A cysteine, the catalytic residue that sortases use to anchor proteins to the cell wall, marks this site, among strands and loops bearing tyrosines, leucines and arginines. The target is a class E sortase from an Actinomycetes bacterium, and the binder is an 83-residue minibinder with three helices. All structures and effects here are computed from predictions of the interface, not measured.

Target sequence: MSFRSLLRALVVVGTGLAFASPVTAAPSPRLVIPRLHLDVPVASQLEGGPRLYYRDQDTIGIAGHRTTHTHPFLHLPKLRRGDQIRVGRTRYEVRRSVVVRPTELWVLRYTGLVLSACHPAGSAKFRYVVFAARVS

Starting binder sequence: SIAESRKLFRETFEDMQAVADGLARLIPKLDPKDREIAKDYHVRVKAHMFLSHGAEDDMEQVLIIRKKFQELKAEAYAKLGPF

Predicted starting complex, target first:
């Protein structure tokens, strides 16, 4: 089967071919947001705290519960431009925020850190999204 | 019910994850035209997974997430064109 035919199968069927999800034992980086009094490991499951959902060379996406479980992002809207965020050894500064529907995929075209929580509190209808630029 | 919503969400999310993993392995092997189509689809699926968090208890939101995933598949399929 050609590689083009495999691509077509992924697109049509919507499932991967015989892939196992990678499992890493590497230590979770800490997410530190002083304004929110947040200093926790990035969790493997959303119920245990903020979870890393997206990473490439330019962008990190971290999501957290707004009102349930440990609700690490309950106060996400309190962040202001210039507020400090640290992920592991990397430092970021908040630049801006938006409210989007979950289908607005443009948010991960940002270069830097993207934080997301359900919005408003108690609803899954929207996402409160914070953009932060790397500063170190 | 919440149980039904969570089951459907998990199934949808696992399907998106499997597609994203498959694309990551396939993309380096594609010719340039197909590679660009696959890269665009890959990043959009991963973005959709990112923004889908927290929806599992809300069946209406889960159904919206599923519909968006089908739309992403249709858009990618259309770009492949005839063989």
């Amino acid at each position: 089967m050609s590689f083009r035919s495999l691509l077509r199968a992924l697109v049509v069927v919507g499932t991967g071919l015989a892939f196992a999800s990678p499992v890493t034992a590497a230590p979770s980086p800490r997410l530190v947001i002083p304004r929110l009094h947040l200093d926790v490991p990035v969790a493997s499951q959303l119920e245990g705290g903020p979870r890393l959902y997206y990473r490439d060379q330019d962008t990190i996406g971290i999501a957290g519960h707004r009102t349930t479980h440990t609700h690490p992002f309950l106060h996400l809207p309190k962040l202001r431009r210039g507020d400090q965020i640290r992920v592991g050894r990397t430092r970021y500064e908040v630049r801006r925020s938006v409210v989007v529907r979950p289908t607005e995929l443009w948010v991960l075209r940002y270069t830097g850190l993207v934080l997301s929580a359900c919005h408003p509190a108690g609803s899954a209808k929207f996402r409160y999204v914070v953009f932060a630029a790397r500063v170190s | 019910s919440i149980a039904e919503s969570r089951k459907l969400f998990r199934e949808t999310f696992e399907d998106m994850q499997a597609v994203a993993d498959g694309l990551a392995r396939l993309i380096p092997k594609l010719d340039p035209k197909d590679r660009e189509i696959a890269k665009d689809y890959h990043v959009r699926v991963k973005a959709h997974m990112f923004l889908s968090h927290g929806a599992e208890d809300d069946m209406e939101q889960v159904l919206i997430i599923r519909k968006k995933f089908q739309e992403l598949k249709a858009e990618a399929y259309a770009k492949l064109g005839p063989f």

In the starting model, binder helix 2 lays Ala47, Phe50 and Leu51 against the target's strands and its loop around Leu105. Replacements always refer to the binder, and each variant is made from the working design, the best so far, and compared with it.

D40E, in helix 2, is expected to enhance affinity. Asp40 has no steady partner, whereas Glu40 forms a salt bridge with target Arg109, plausibly thanks to its extra methylene. The pose also shifts: binder Ile65 meets target Pro102, and helix 1 loses contacts with the target's N-terminal segment. The gain may therefore not come from the bridge itself. D40E enters the working design.

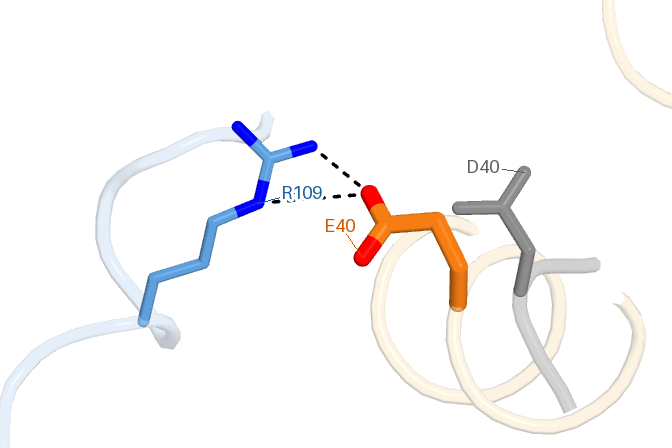
D40E beside target Arg109, with the old side chain gray, the new one orange and target residues blue. These views use one predicted model apiece and draw its polar contacts as dashes; the description keeps to bonds found in a majority of the models.

For F13Y, in helix 1, the predicted effect is positive. Both rings rest against target Tyr53. The added hydroxyl makes the ring's tip more polar, but no new contact appears to explain the gain. F13Y is carried forward.

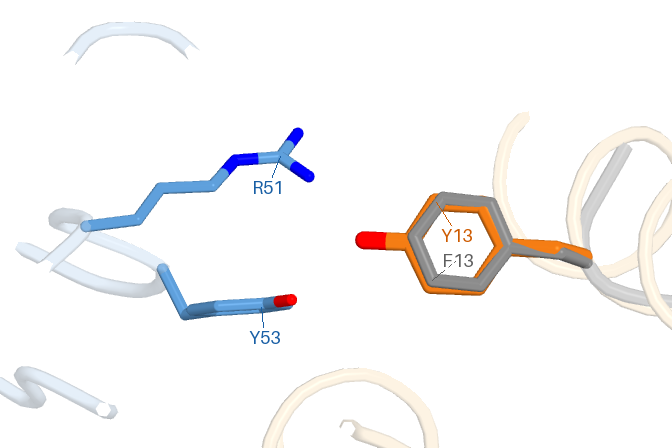
F13Y with target Arg51 and Tyr53.

K46A, in helix 2, leaves predicted affinity about the same. Alanine touches target Tyr54 as lysine does, suggesting that the long, charged side chain is dispensable. Binder His48 loses contact with target Thr103 and a hydrogen bond to Pro102, and binder Leu51 leaves target Val100, without evident cost. Lys46 stays.

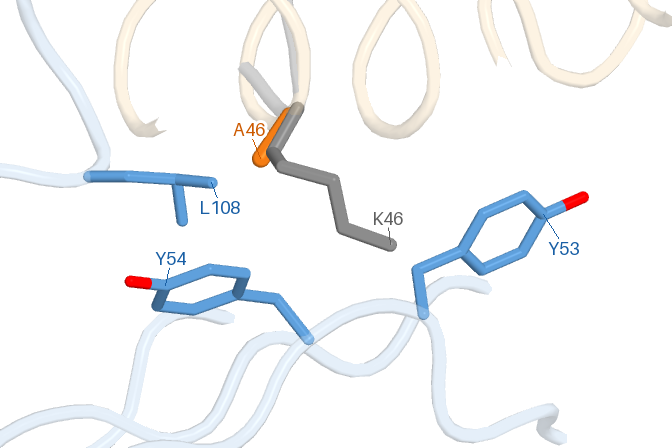
K46A with target Tyr53, Tyr54 and Leu108.

The helix 2 pair V43L+F50M is expected to enhance affinity. Val43 only grazes target Tyr54 and Leu108, while the longer leucine settles against both. Met50 keeps the phenylalanine's contacts with target Tyr53, Gly61, Ile62 and Leu108, but gives up Ala63, Val107, Val114 and Ser116.

Elsewhere, binder Tyr13 gains a hydrogen bond to target Arg51, and target Tyr53 gains a backbone hydrogen bond with binder Lys46 and contact with binder Met49. Binder His53 parts from target Ser116. Better hydrophobic filling by leucine, the flexibility of methionine, or both could be responsible. The two join the working design together.

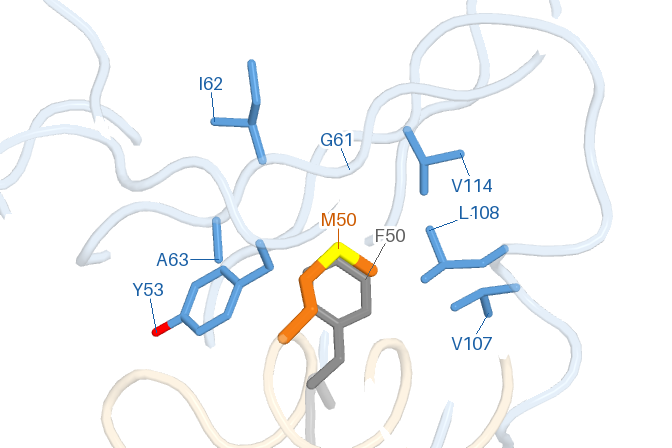
F50M among target residues including Tyr53, Gly61, Ile62 and Leu108.

The predicted effect of K46R+K68Y is neutral. Arg46 stays against target Tyr54 but lacks the lysine's hydrogen bond to the backbone of target Tyr53. In helix 3, Tyr68 keeps the contacts with target Thr103 and Leu105 and adds a hydrogen bond to the Thr103 backbone, while binder His48 loses its bond to target Pro102. These changes may offset each other, and neither replacement is kept.

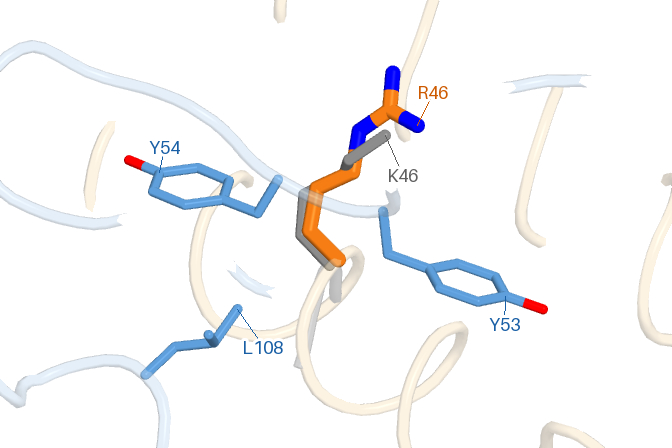
K46R with target Tyr53, Tyr54 and Leu108.

G54K, in the loop after helix 2, is expected to reduce affinity sharply. Gly54 only brushes target His65, Cys118 and Ala124, and with lysine the binder cannot be placed reliably. There may be no room for a long side chain beside the cysteine, or the loop may need the backbone freedom of glycine. Gly54 remains.

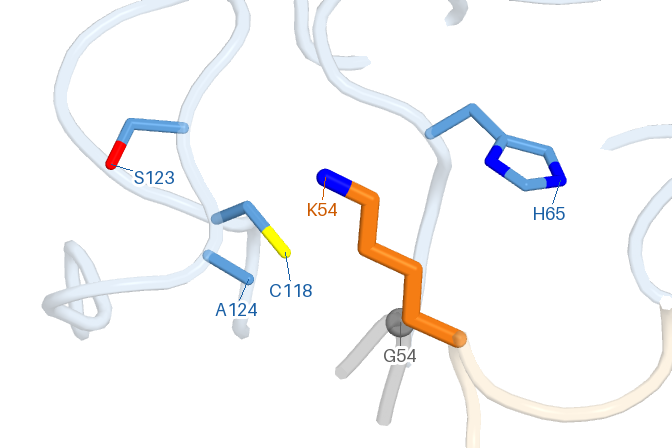
G54K with target His65, Cys118, Ser123 and Ala124.

L51N, near the end of helix 2, has a strongly negative predicted effect. Leu51 nestles among target Pro102, Val107 and Arg127, and its backbone hydrogen bonds to that arginine. The variant yields no dependable binding geometry. Asparagine is not far from leucine in size, but its polar amide probably suits this largely nonpolar recess poorly. It is set aside.

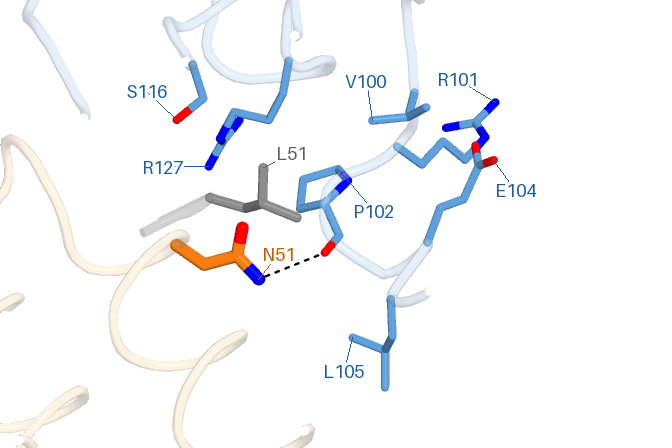
L51N with target residues including Val100, Pro102, Leu105 and Arg127.

L51A is also expected to reduce affinity greatly, and the binder's placement is again uncertain. Alanine is nonpolar and favors helices, but its methyl group cannot fill the leucine's space. Together, the two variants suggest that this position needs both bulk and hydrophobicity. The working design keeps Leu51.

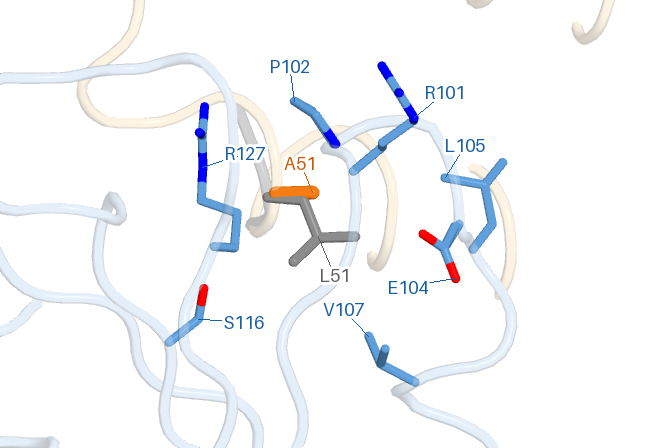
L51A laid onto the working design's pose, with target residues including Pro102, Val107 and Arg127.

For A47S+A55D, the predicted effect is strongly negative. In helix 2, Ser47 retains the alanine's contacts with target Leu105 and Leu108 and adds a hydrogen bond to the Leu105 backbone. In the loop, Ala55 lightly touches target Ala124 and Arg127, whereas Asp55 forms a salt bridge with the arginine. Meanwhile binder His53 loses its hydrogen bond to target His65, and binder Gln61 leaves target Lys125. The new bonds may not repay the cost of stripping water from polar groups, though neither replacement can be blamed alone. Both are dropped.

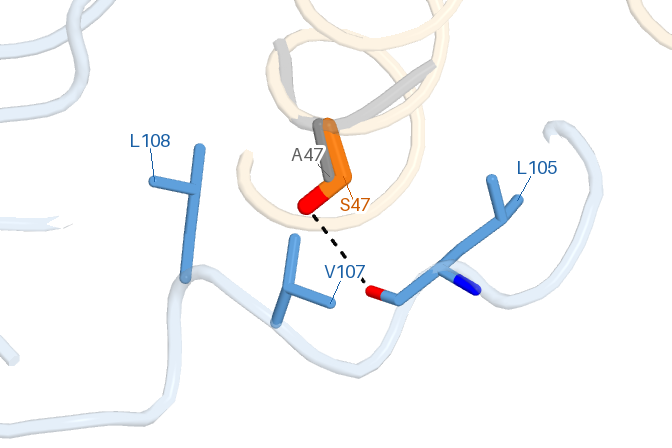
A47S with target Leu105, Val107 and Leu108.

A47F+Q61F is expected to reduce affinity severely. In the working design, Ala47 sits against target Leu105 and Leu108, and Gln61 in helix 3 lies along target Ala124 and Lys125. With two phenylalanines, no trustworthy arrangement emerges. Crowding at either position is plausible, and the pair is discarded.

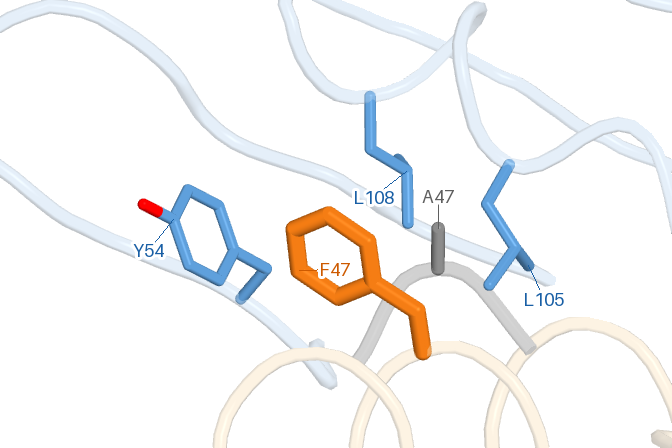
A47F with target Tyr54, Leu105 and Leu108.

A47L has a large negative predicted effect. Leucine keeps the contact with target Leu108 but loses Leu105. Binder Met50 also comes away from target Leu108, and binder His53 trades target Tyr53 for Leu46, Ala117 and Arg127. The larger side chain seems to wedge helix 2 out of its seat, so Ala47 is retained.

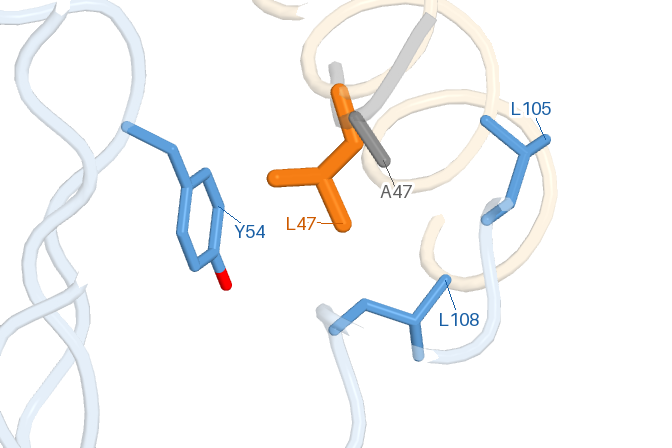
A47L with target Tyr54, Leu105 and Leu108.

K46R alone makes little difference to expected affinity. Contact with target Tyr54 again persists while the hydrogen bond to the target Tyr53 backbone disappears, and binder Met50 picks up target Ser116. That bond appears to matter little. The working design is unchanged.

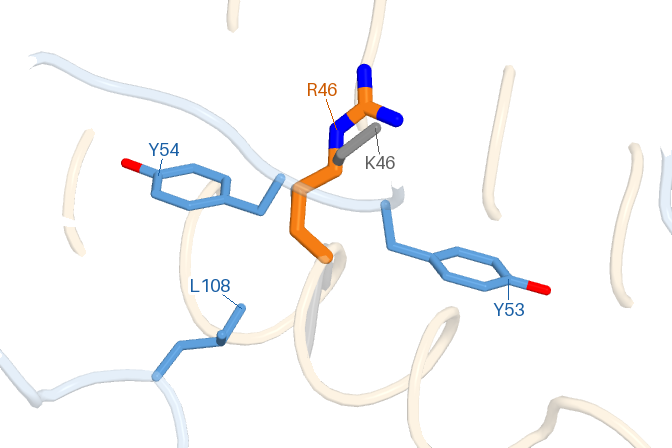
K46R beside target Tyr53, Tyr54 and Leu108.

With M50I+H53D, the predicted effect is strongly negative. The branched Ile50 loses the methionine's contact with target Ile62. In the binder loop, His53 hydrogen bonds to target Tyr53 and His65 and lies over Ala63 and Gly64. Asp53 keeps the Tyr53 and Ala63 contacts and forms a salt bridge with target Arg51, but loses Gly64 and His65, while binder Tyr13 loses its bond to Arg51. Poorer coverage of the strands, from either replacement, may outweigh the new charge pair. Neither is adopted.

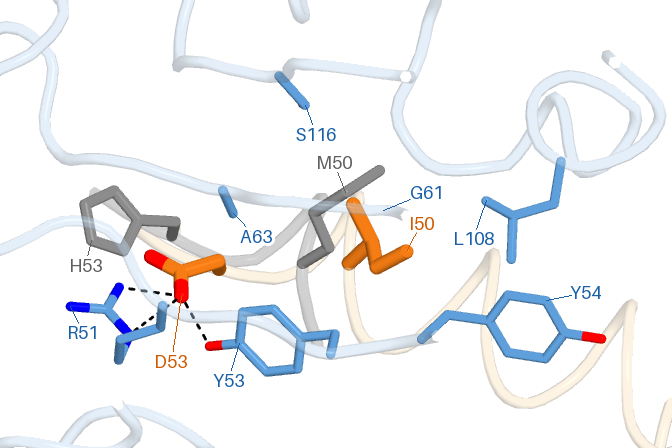
M50I+H53D with target residues including Arg51, Tyr53, Gly61 and Ala63.

A55F is expected to reduce affinity substantially. Where alanine makes only glancing contact, the ring presses on target Pro102, Ala124, Lys125 and Arg127. Yet binder Tyr13 leaves target Tyr53, binder Met50 leaves target Ile62, and binder His53 swaps its hydrogen bond with target Tyr53 for a backbone bond to Arg127. The added bulk probably disturbs the fit across the site. Ala55 stays.

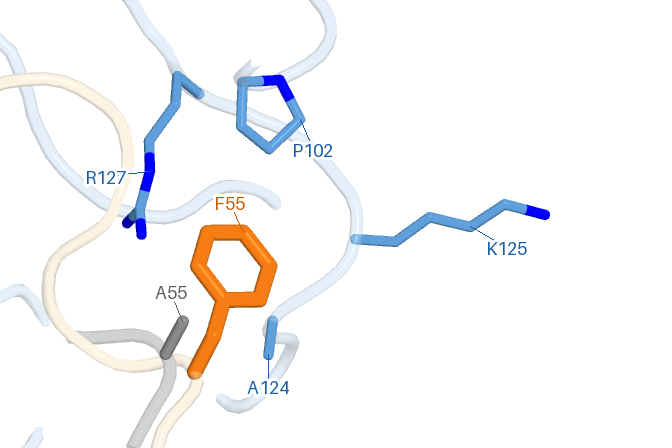
A55F with target Pro102, Ala124, Lys125 and Arg127.

Y13S is neutral in its predicted effect. Serine loses the tyrosine's hydrogen bond to target Arg51 and its packing against Arg51 and Tyr53, while binder Leu51 gains target Leu105. The ring thus seems dispensable, and the contacts do not explain why tyrosine outdoes phenylalanine yet only matches serine. Tyr13 remains.

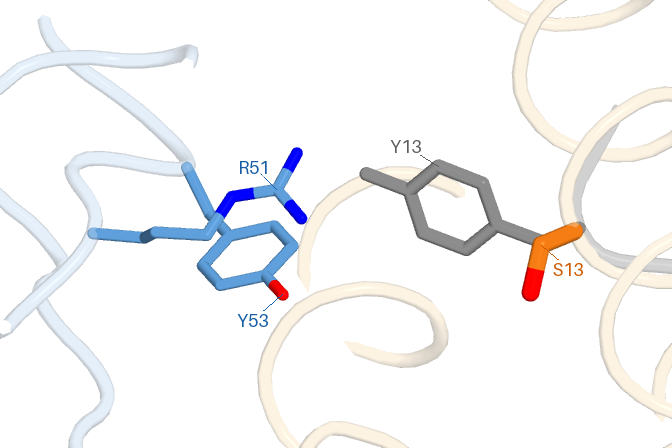
Y13S with target Arg51 and Tyr53.

Predicted affinity is essentially unchanged by E40K. The salt bridge to target Arg109 vanishes, and lysine finds no lasting partner. The bridge appears unnecessary at this stage, which adds to the doubt that it caused the gain from D40E. Glu40 is kept.

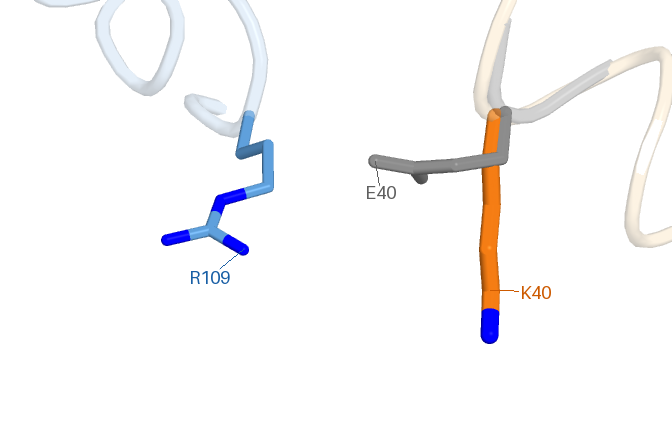
E40K with target Arg109.

The best design overall carries F13Y+D40E+V43L+F50M. Together these replacements are expected to enhance affinity greatly over the start, and the interface is modelled with confidence.

Final binder sequence: SIAESRKLFRETYEDMQAVADGLARLIPKLDPKDREIAKEYHLRVKAHMMLSHGAEDDMEQVLIIRKKFQELKAEAYAKLGPF

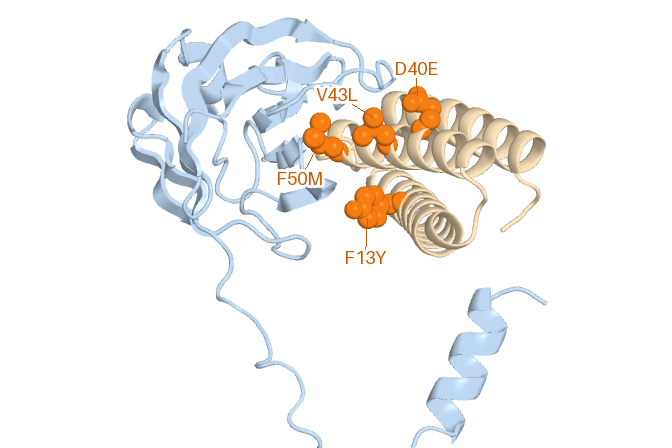
The final complex, with the target pale blue, the binder pale orange and side chains that differ from the start as orange spheres.

Against this target, the predictions favor a closely seated hydrophobic helix followed by a compact loop. Binder position 51 calls for a sizeable nonpolar side chain, such as leucine, against target Pro102, Val107 and Arg127, and position 47 for a small one, alanine, against target Leu105 and Leu108. Binder Leu43 and Met50 are favored as a pair over target Tyr53, Tyr54 and Leu108. In the binder loop, the models prefer small Gly54 and Ala55, with His53 reaching target Tyr53 and His65, although the histidine's role is not tested alone. Binder positions 13, 40 and 46 tolerate quite different side chains. The changes to avoid are added bulk at 47, 54 or 55, a small or polar residue at 51, and new salt bridges gained at the expense of the central fit.